Scientist: The target is acetolactate synthase from Paracoccaceae, possibly just one domain: MMRFVPIMALAVCYGVTAQAGFPKVPSNQMFELFQEGVLDEADNGRVYYLGLIAPEIAKGARVGYEAANKDIDVLCEHYALAKAMVPKDGGTPAHEVIIRLMDRAVEYGEVNPAVRQYMGFFDISKGTCVWH

The starting nanobody, numbered sequentially like the target, is: QVQLQESGGGLVQAGGSLRLSCAASGIVSSNNTGAWYRQTPGKQRERIAIIKSDGSTDYVDSVKGRFTISRDDAKNTMYLQMNSLIPEDTAVYYCNLRDFSEDNSNEFWGRGTQVTVSS

In silico complex, binder last:
Amino acid sequence: MMRFVPIMALAVCYGVTAQAGFPKVPSNQMFELFQEGVLDEADNGRVYYLGLIAPEIAKGARVGYEAANKDIDVLCEHYALAKAMVPKDGGTPAHEVIIRLMDRAVEYGEVNPAVRQYMGFFDISKGTCVWH
Amino acid sequence: QVQLQESGGGLVQAGGSLRLSCAASGIVSSNNTGAWYRQTPGKQRERIAIIKSDGSTDYVDSVKGRFTISRDDAKNTMYLQMNSLIPEDTAVYYCNLRDFSEDNSNEFWGRGTQVTVSS
């Protein structure tokens, strides 16, 4: 917070986002939370969904497919997994995590072909994120 | 735009067999995961079998040993062989495809096919 704090717009924009911020990811990209929660229609493997706006995955931007997938792995293991296992709604733990990075907001369940997106689907039934 | 179409459902007596097919139209990358789900009325949809791009498979306990997921890449078609069917297997069966390409990651669903197992 010292003298660098006068430029704290970066720290505030990054470090104080809703939901207590996100872990540092391998690409160092920043995220904006769009949607987060457990989806009831999928709860025979109740699904924890995390929808993040990630401007740096856009076409021509700096984060490509492989880097985005590594970021998704970290987001599952170090952010989503714990929340999926102890849902805020007090219900049954989720058995799957879905993480969607998108260059602009799209509601869960909607498709926009103009949006660049990378998705991860993880089985968490064994207490770790297993990519499916 | 990938579209999935199931076929092979129908009515079968307990102890019988059915083979479901899921034909994919459109371009699917080599990095994809296929799955079969089923849903009974008033219950939530359950994934019962999965096949990854490396050919590895997994099943829920209730179908393990009776159901076999397989894929024919030349036909762009995924299968579910269902043996020793019991009335509890009665459901709508959906195929699912998760495709991971450098341009986008997408998930696709079929419309479903009814399987009814009579006693």

Every structure and outcome here is computed, not measured.

Would you keep or drop the binder mutation S to T at position 101, in CDR3?

Colleague: Drop it; predicted binding suffers. Both residues only graze the target's Y65 and Y118, so the contacts don't explain the loss.

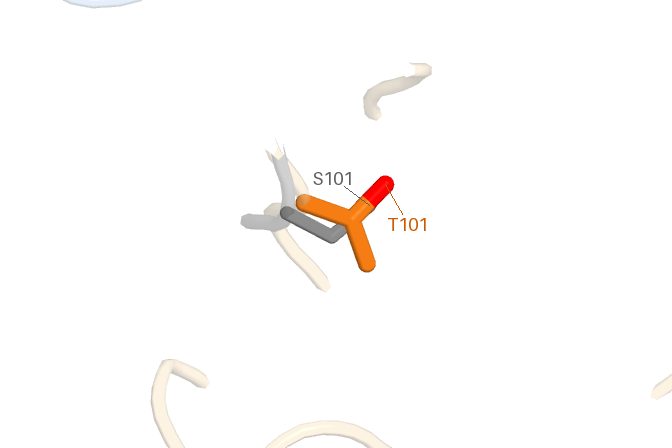
S to T at 101, with no target residue near enough to draw; close-ups show old side chains in gray, new in orange and target residues in blue. In every panel, a dashed line is a polar contact in that particular model; the discussion ignores those that don't recur across predictions.

Scientist: Does K to L at position 52, in CDR2, bind more tightly or loosely than the parent sequence?

Colleague: More tightly, in the prediction, so it carries forward. Lysine hydrogen-bonds to the target's W131 backbone and rests against H132. Leucine keeps only the H132 contact, and an uncharged side chain may suit that ring better.

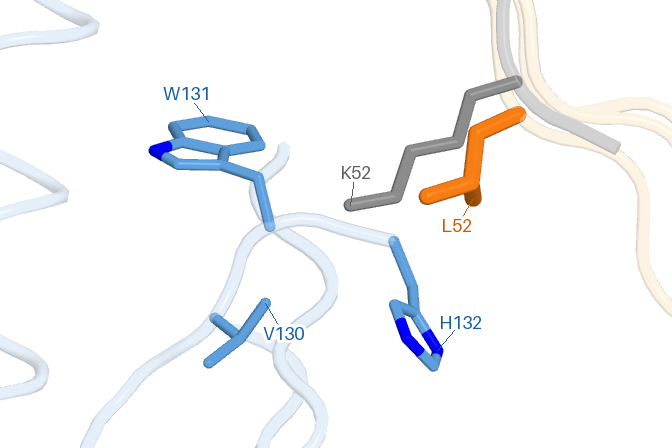
K to L at 52, with target V130, W131 and H132.

Scientist: Is combining T to V at 33, D to N at 99 and N to Q at 106 favourable?

Colleague: Strongly unfavourable, as modelled. In CDR1, valine loses threonine's hydrogen bond to the target's H132 backbone. In CDR3, position 99 has no steady contact either way, and 106 trades its hydrogen bond to target Q117 for packing. The pose shifts, bringing binder E46 near the like-charged target D43. No single mutation can be blamed.

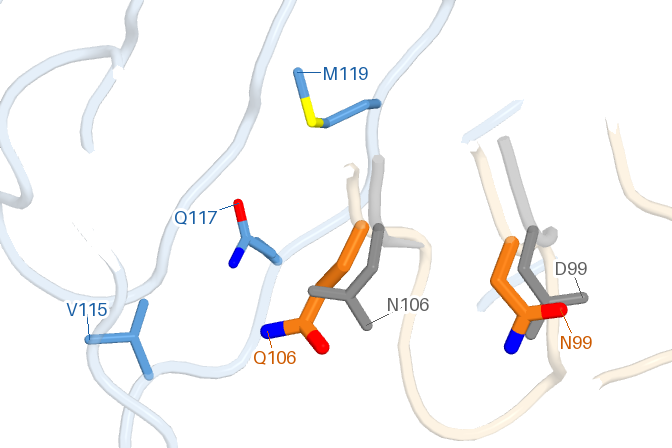
N to Q at 106 and D to N at 99, with target V115, Q117 and M119.

Scientist: Keep or drop S to R at 53, N to W at 104 and N to G at 106?

Colleague: Keep them; predicted binding improves, giving a new parent sequence. In CDR2, arginine brushes the target's W131 and H132, where serine made no steady contact. Tryptophan replaces hydrogen bonds to the target's V115 and Q117 backbone with packing against V111 and Q117, while glycine gives up its predecessor's Q117 bond. Broader packing may compensate, but the credit belongs to the set.

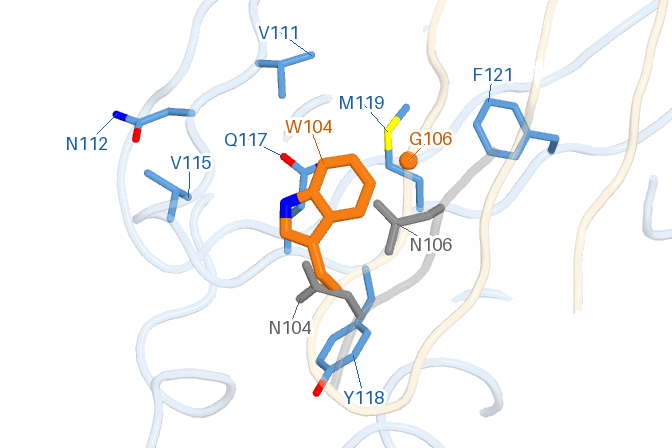
N to W at 104 and N to G at 106, with target residues including V111, V115 and Q117.

Scientist: Tighter or looser with I to S at 50, D to E at 103 and E to Y at 107?

Colleague: Much looser, by prediction. Small, polar serine loses isoleucine's CDR2 contact with target H132. In CDR3, position 103 keeps its backbone bond to target R116 but loses the packing there. Tyrosine adds target Y108 and M119 to the existing F121 contact, so extra contacts don't guarantee improvement.

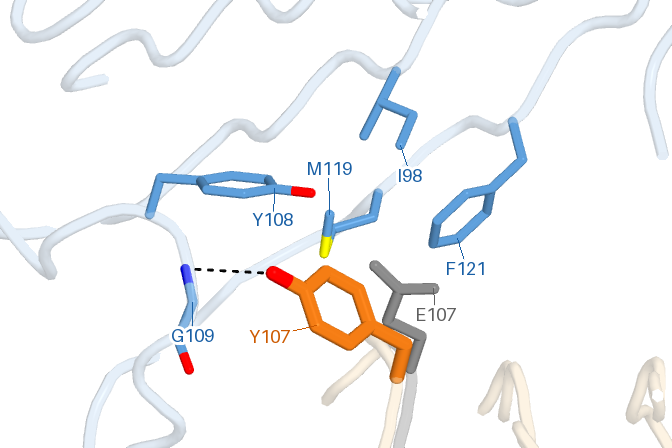
E to Y at 107, with target I98, Y108, G109, M119 and F121.

Scientist: Is R to Y at position 98, in CDR3, favourable or unfavourable?

Colleague: Very unfavourable for predicted binding. Arginine forms a salt bridge with the target's E96 and lies against F121. Tyrosine cannot supply that charge, and the variant has no reliable pose.

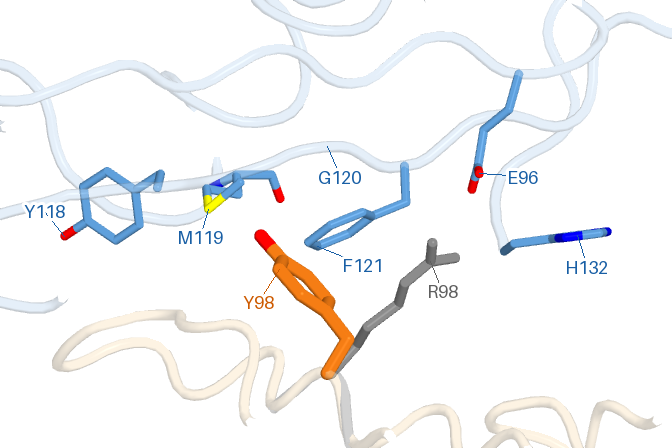
R to Y at 98, laid onto the earlier design's pose, with target residues including E96, F121 and H132.

Scientist: Would you keep F to Q at 100 together with E to Y at 107?

Colleague: Drop them; predicted binding suffers badly. Both original CDR3 residues lean on the target's F121, and the variant cannot be placed with confidence. Losing phenylalanine's hydrophobic ring could matter, but this trial doesn't isolate it.

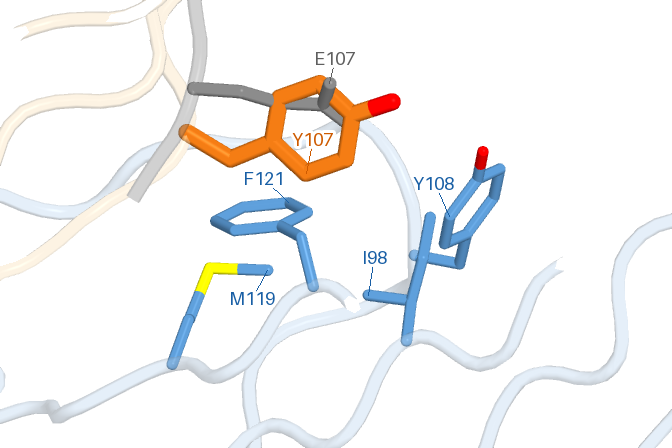
E to Y at 107, with target I98, Y108, M119 and F121.

Scientist: How does R to G at position 98 compare with the parent sequence?

Colleague: It is predicted to bind far more loosely, again without a trustworthy pose. Glycine offers nothing to the target's E96 or F121. Since tyrosine fares badly too, arginine's reach and charge probably matter more than bulk alone.

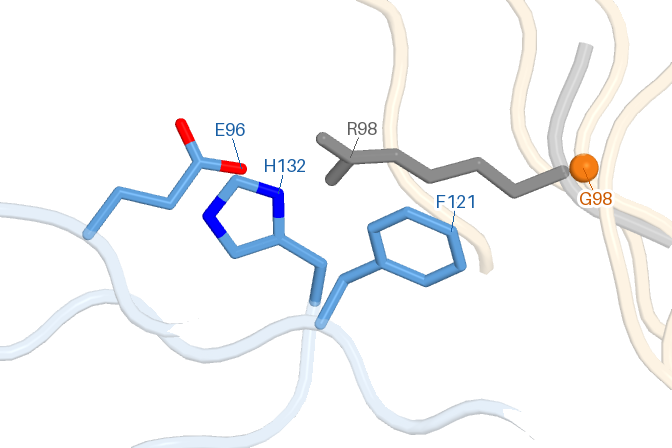
R to G at 98, with target E96, F121 and H132.

Scientist: Are I to T at 50, R to W at 53 and D to V at 103 favourable?

Colleague: Highly unfavourable, as computed. Both CDR2 positions lose touch with the target's H132. Valine at 103 loses the backbone bond and packing with target R116, only skimming Y65 and Y118. The pose moves, and binder T33 also lets go of H132, so disruption around that histidine may contribute.

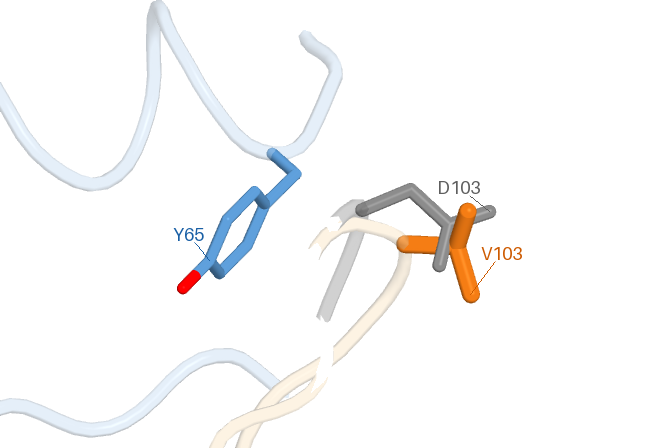
D to V at 103, with the old binder laid onto the new pose, near target Y65.

Scientist: Keep or drop I to V at 50 with E to M at 107?

Colleague: Drop them; predicted binding falls sharply. Methionine keeps target F121 and adds Y108, but valine, one carbon shorter than isoleucine, loses H132. All three smaller residues at 50 lose that contact, suggesting reach matters, though each comes with other mutations.

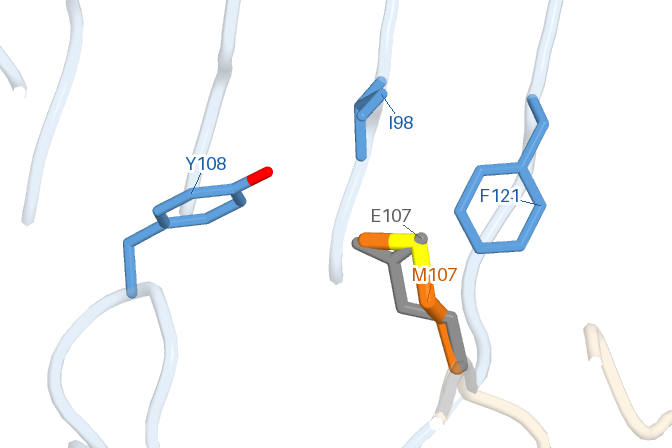
E to M at 107, with target I98, Y108 and F121.

Scientist: Do T to V at 33 and W to N at 104 tighten or loosen binding?

Colleague: They tighten it, by prediction, and this becomes the parent sequence. Valine gives up the hydrogen bond to target H132 but nestles against both H132 and F121. Asparagine loses tryptophan's contacts with target V111 and Q117. The pose shifts, and binder I50 moves from H132 to F121, while framework E46 and R47 engage the target's E41 and, for R47, N44. Valine at 33 also appeared in a much weaker combination, so its value likely depends on context.

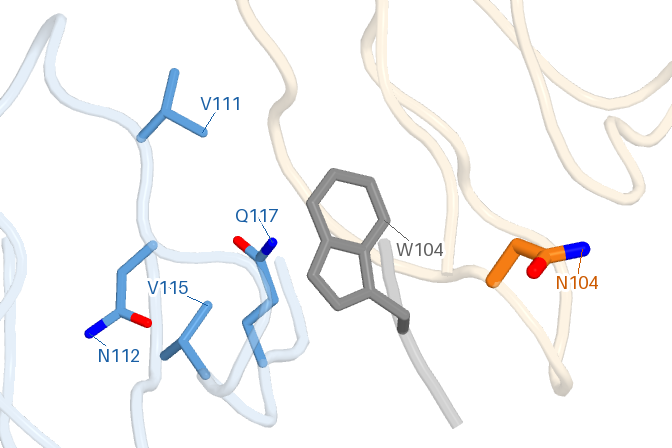
W to N at 104, with target V111, N112, V115 and Q117.

Scientist: Is V to T at 33, with L to R at 52 and R to S at 53, favourable?

Colleague: Very unfavourable, in the model. In the parent sequence, all three engage target H132, with R53 now hydrogen-bonding to its backbone and V33 also touching F121. None of the replacements holds a steady contact, which plausibly explains the loss. Binder R98 regains the E96 salt bridge, absent in the parent sequence, without rescuing the design.

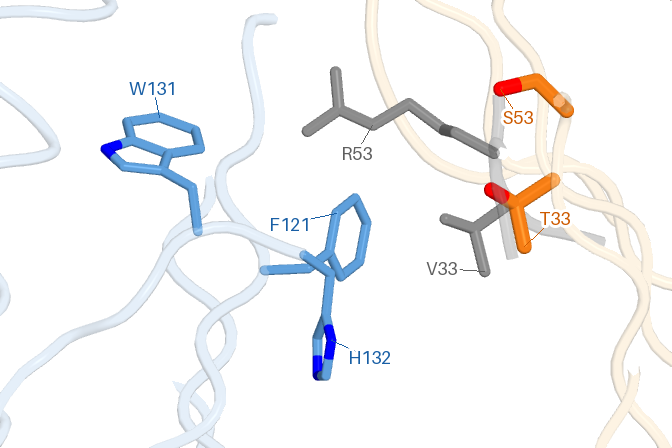
V to T at 33 and R to S at 53, with target F121, W131 and H132.

Scientist: Would you keep V to Y at position 33?

Colleague: Drop it; predicted binding suffers greatly. Tyrosine makes only glancing contact with the target's F121 and H132, where valine sits snugly, and binder I50 loses F121 too. The ring is probably too bulky here.

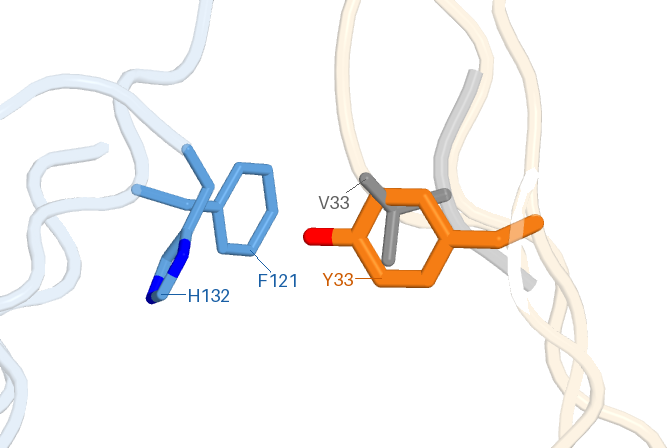
V to Y at 33, with target F121 and H132.

Scientist: Tighter or looser with G to Y at position 106?

Colleague: Looser, as predicted. Glycine lies lightly against target Q117 and M119, whereas tyrosine presses against V111 and Q117. But the pose shifts, and binder V33 loses both F121 and H132. The local gain seems to cost better contacts elsewhere.

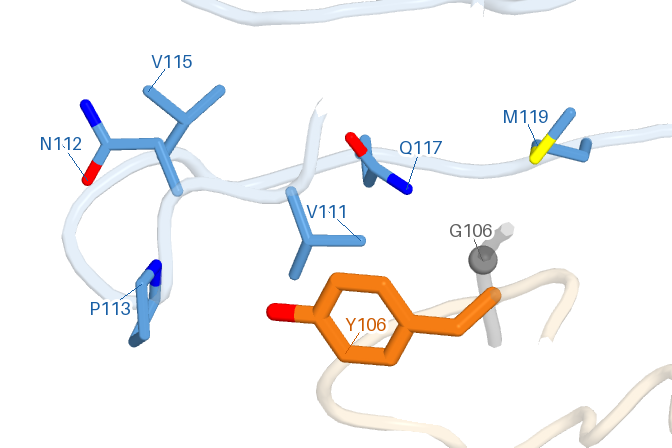
G to Y at 106, with target residues including V111, Q117 and M119.

Scientist: Are L to K at 52, R to S at 53 and G to N at 106 favourable?

Colleague: Strongly unfavourable, by prediction. These return to the starting residues. Asparagine recovers its hydrogen bond to target Q117, but 52 and 53 both lose H132, and the binder adopts a different pose. That suggests the three replaced residues matter as a group.

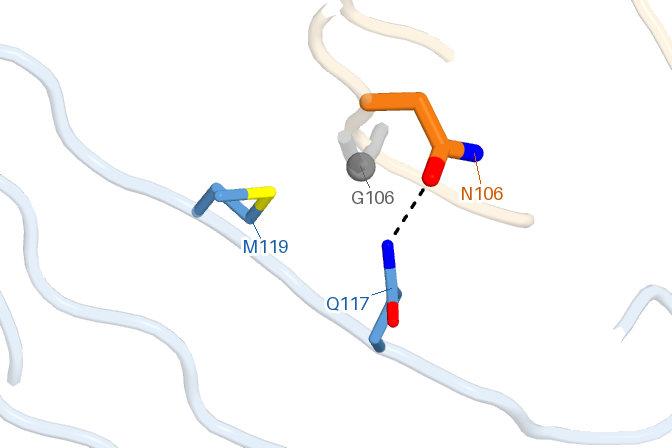
G to N at 106, with target Q117 and M119.

Scientist: Which design is best overall?

Colleague: The one carrying V33, L52, R53 and G106. It is predicted to bind far better than the start, with a confidently modelled interface: QVQLQESGGGLVQAGGSLRLSCAASGIVSSNNVGAWYRQTPGKQRERIAIILRDGSTDYVDSVKGRFTISRDDAKNTMYLQMNSLIPEDTAVYYCNLRDFSEDNSGEFWGRGTQVTVSS

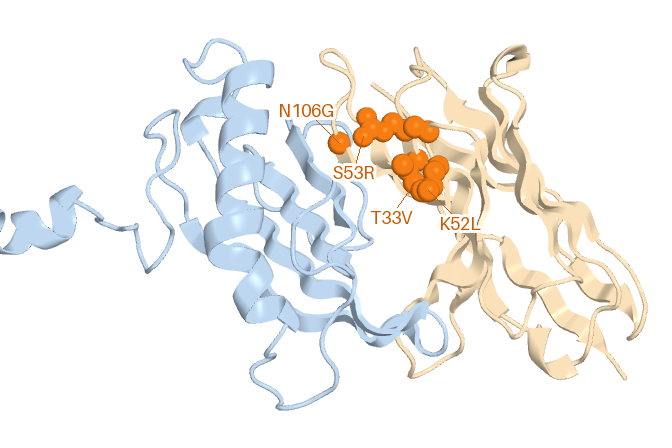
The whole final complex, target pale blue and binder pale orange, with side chains that differ from the start as orange spheres.

Scientist: What does this target want from a binder?

Colleague: The predictions favor hydrophobic cover for the target's M119, F121, W131 and H132. On the binder, that means compact valine at 33, isoleucine at 50, leucine at 52 and an aromatic F100, with R53 bonding to the H132 backbone. They also favor arginine at 98, which in the best design bonds to target Y108 and lies along M119 and F121.

Around that core, binder R47 pairs with target E96, framework residues 44 to 47, 60 and 62 largely address the target's D40 to N44, and binder E102, S105 and E107 meet target Y65, Y118 and Y108 respectively.

The predictions argue against tyrosine at 33 or 106, threonine at 101 and replacing R98. With less certainty, because those mutations come in groups, they discourage shrinking I50, putting a positive charge at 52, or replacing F100 or E107.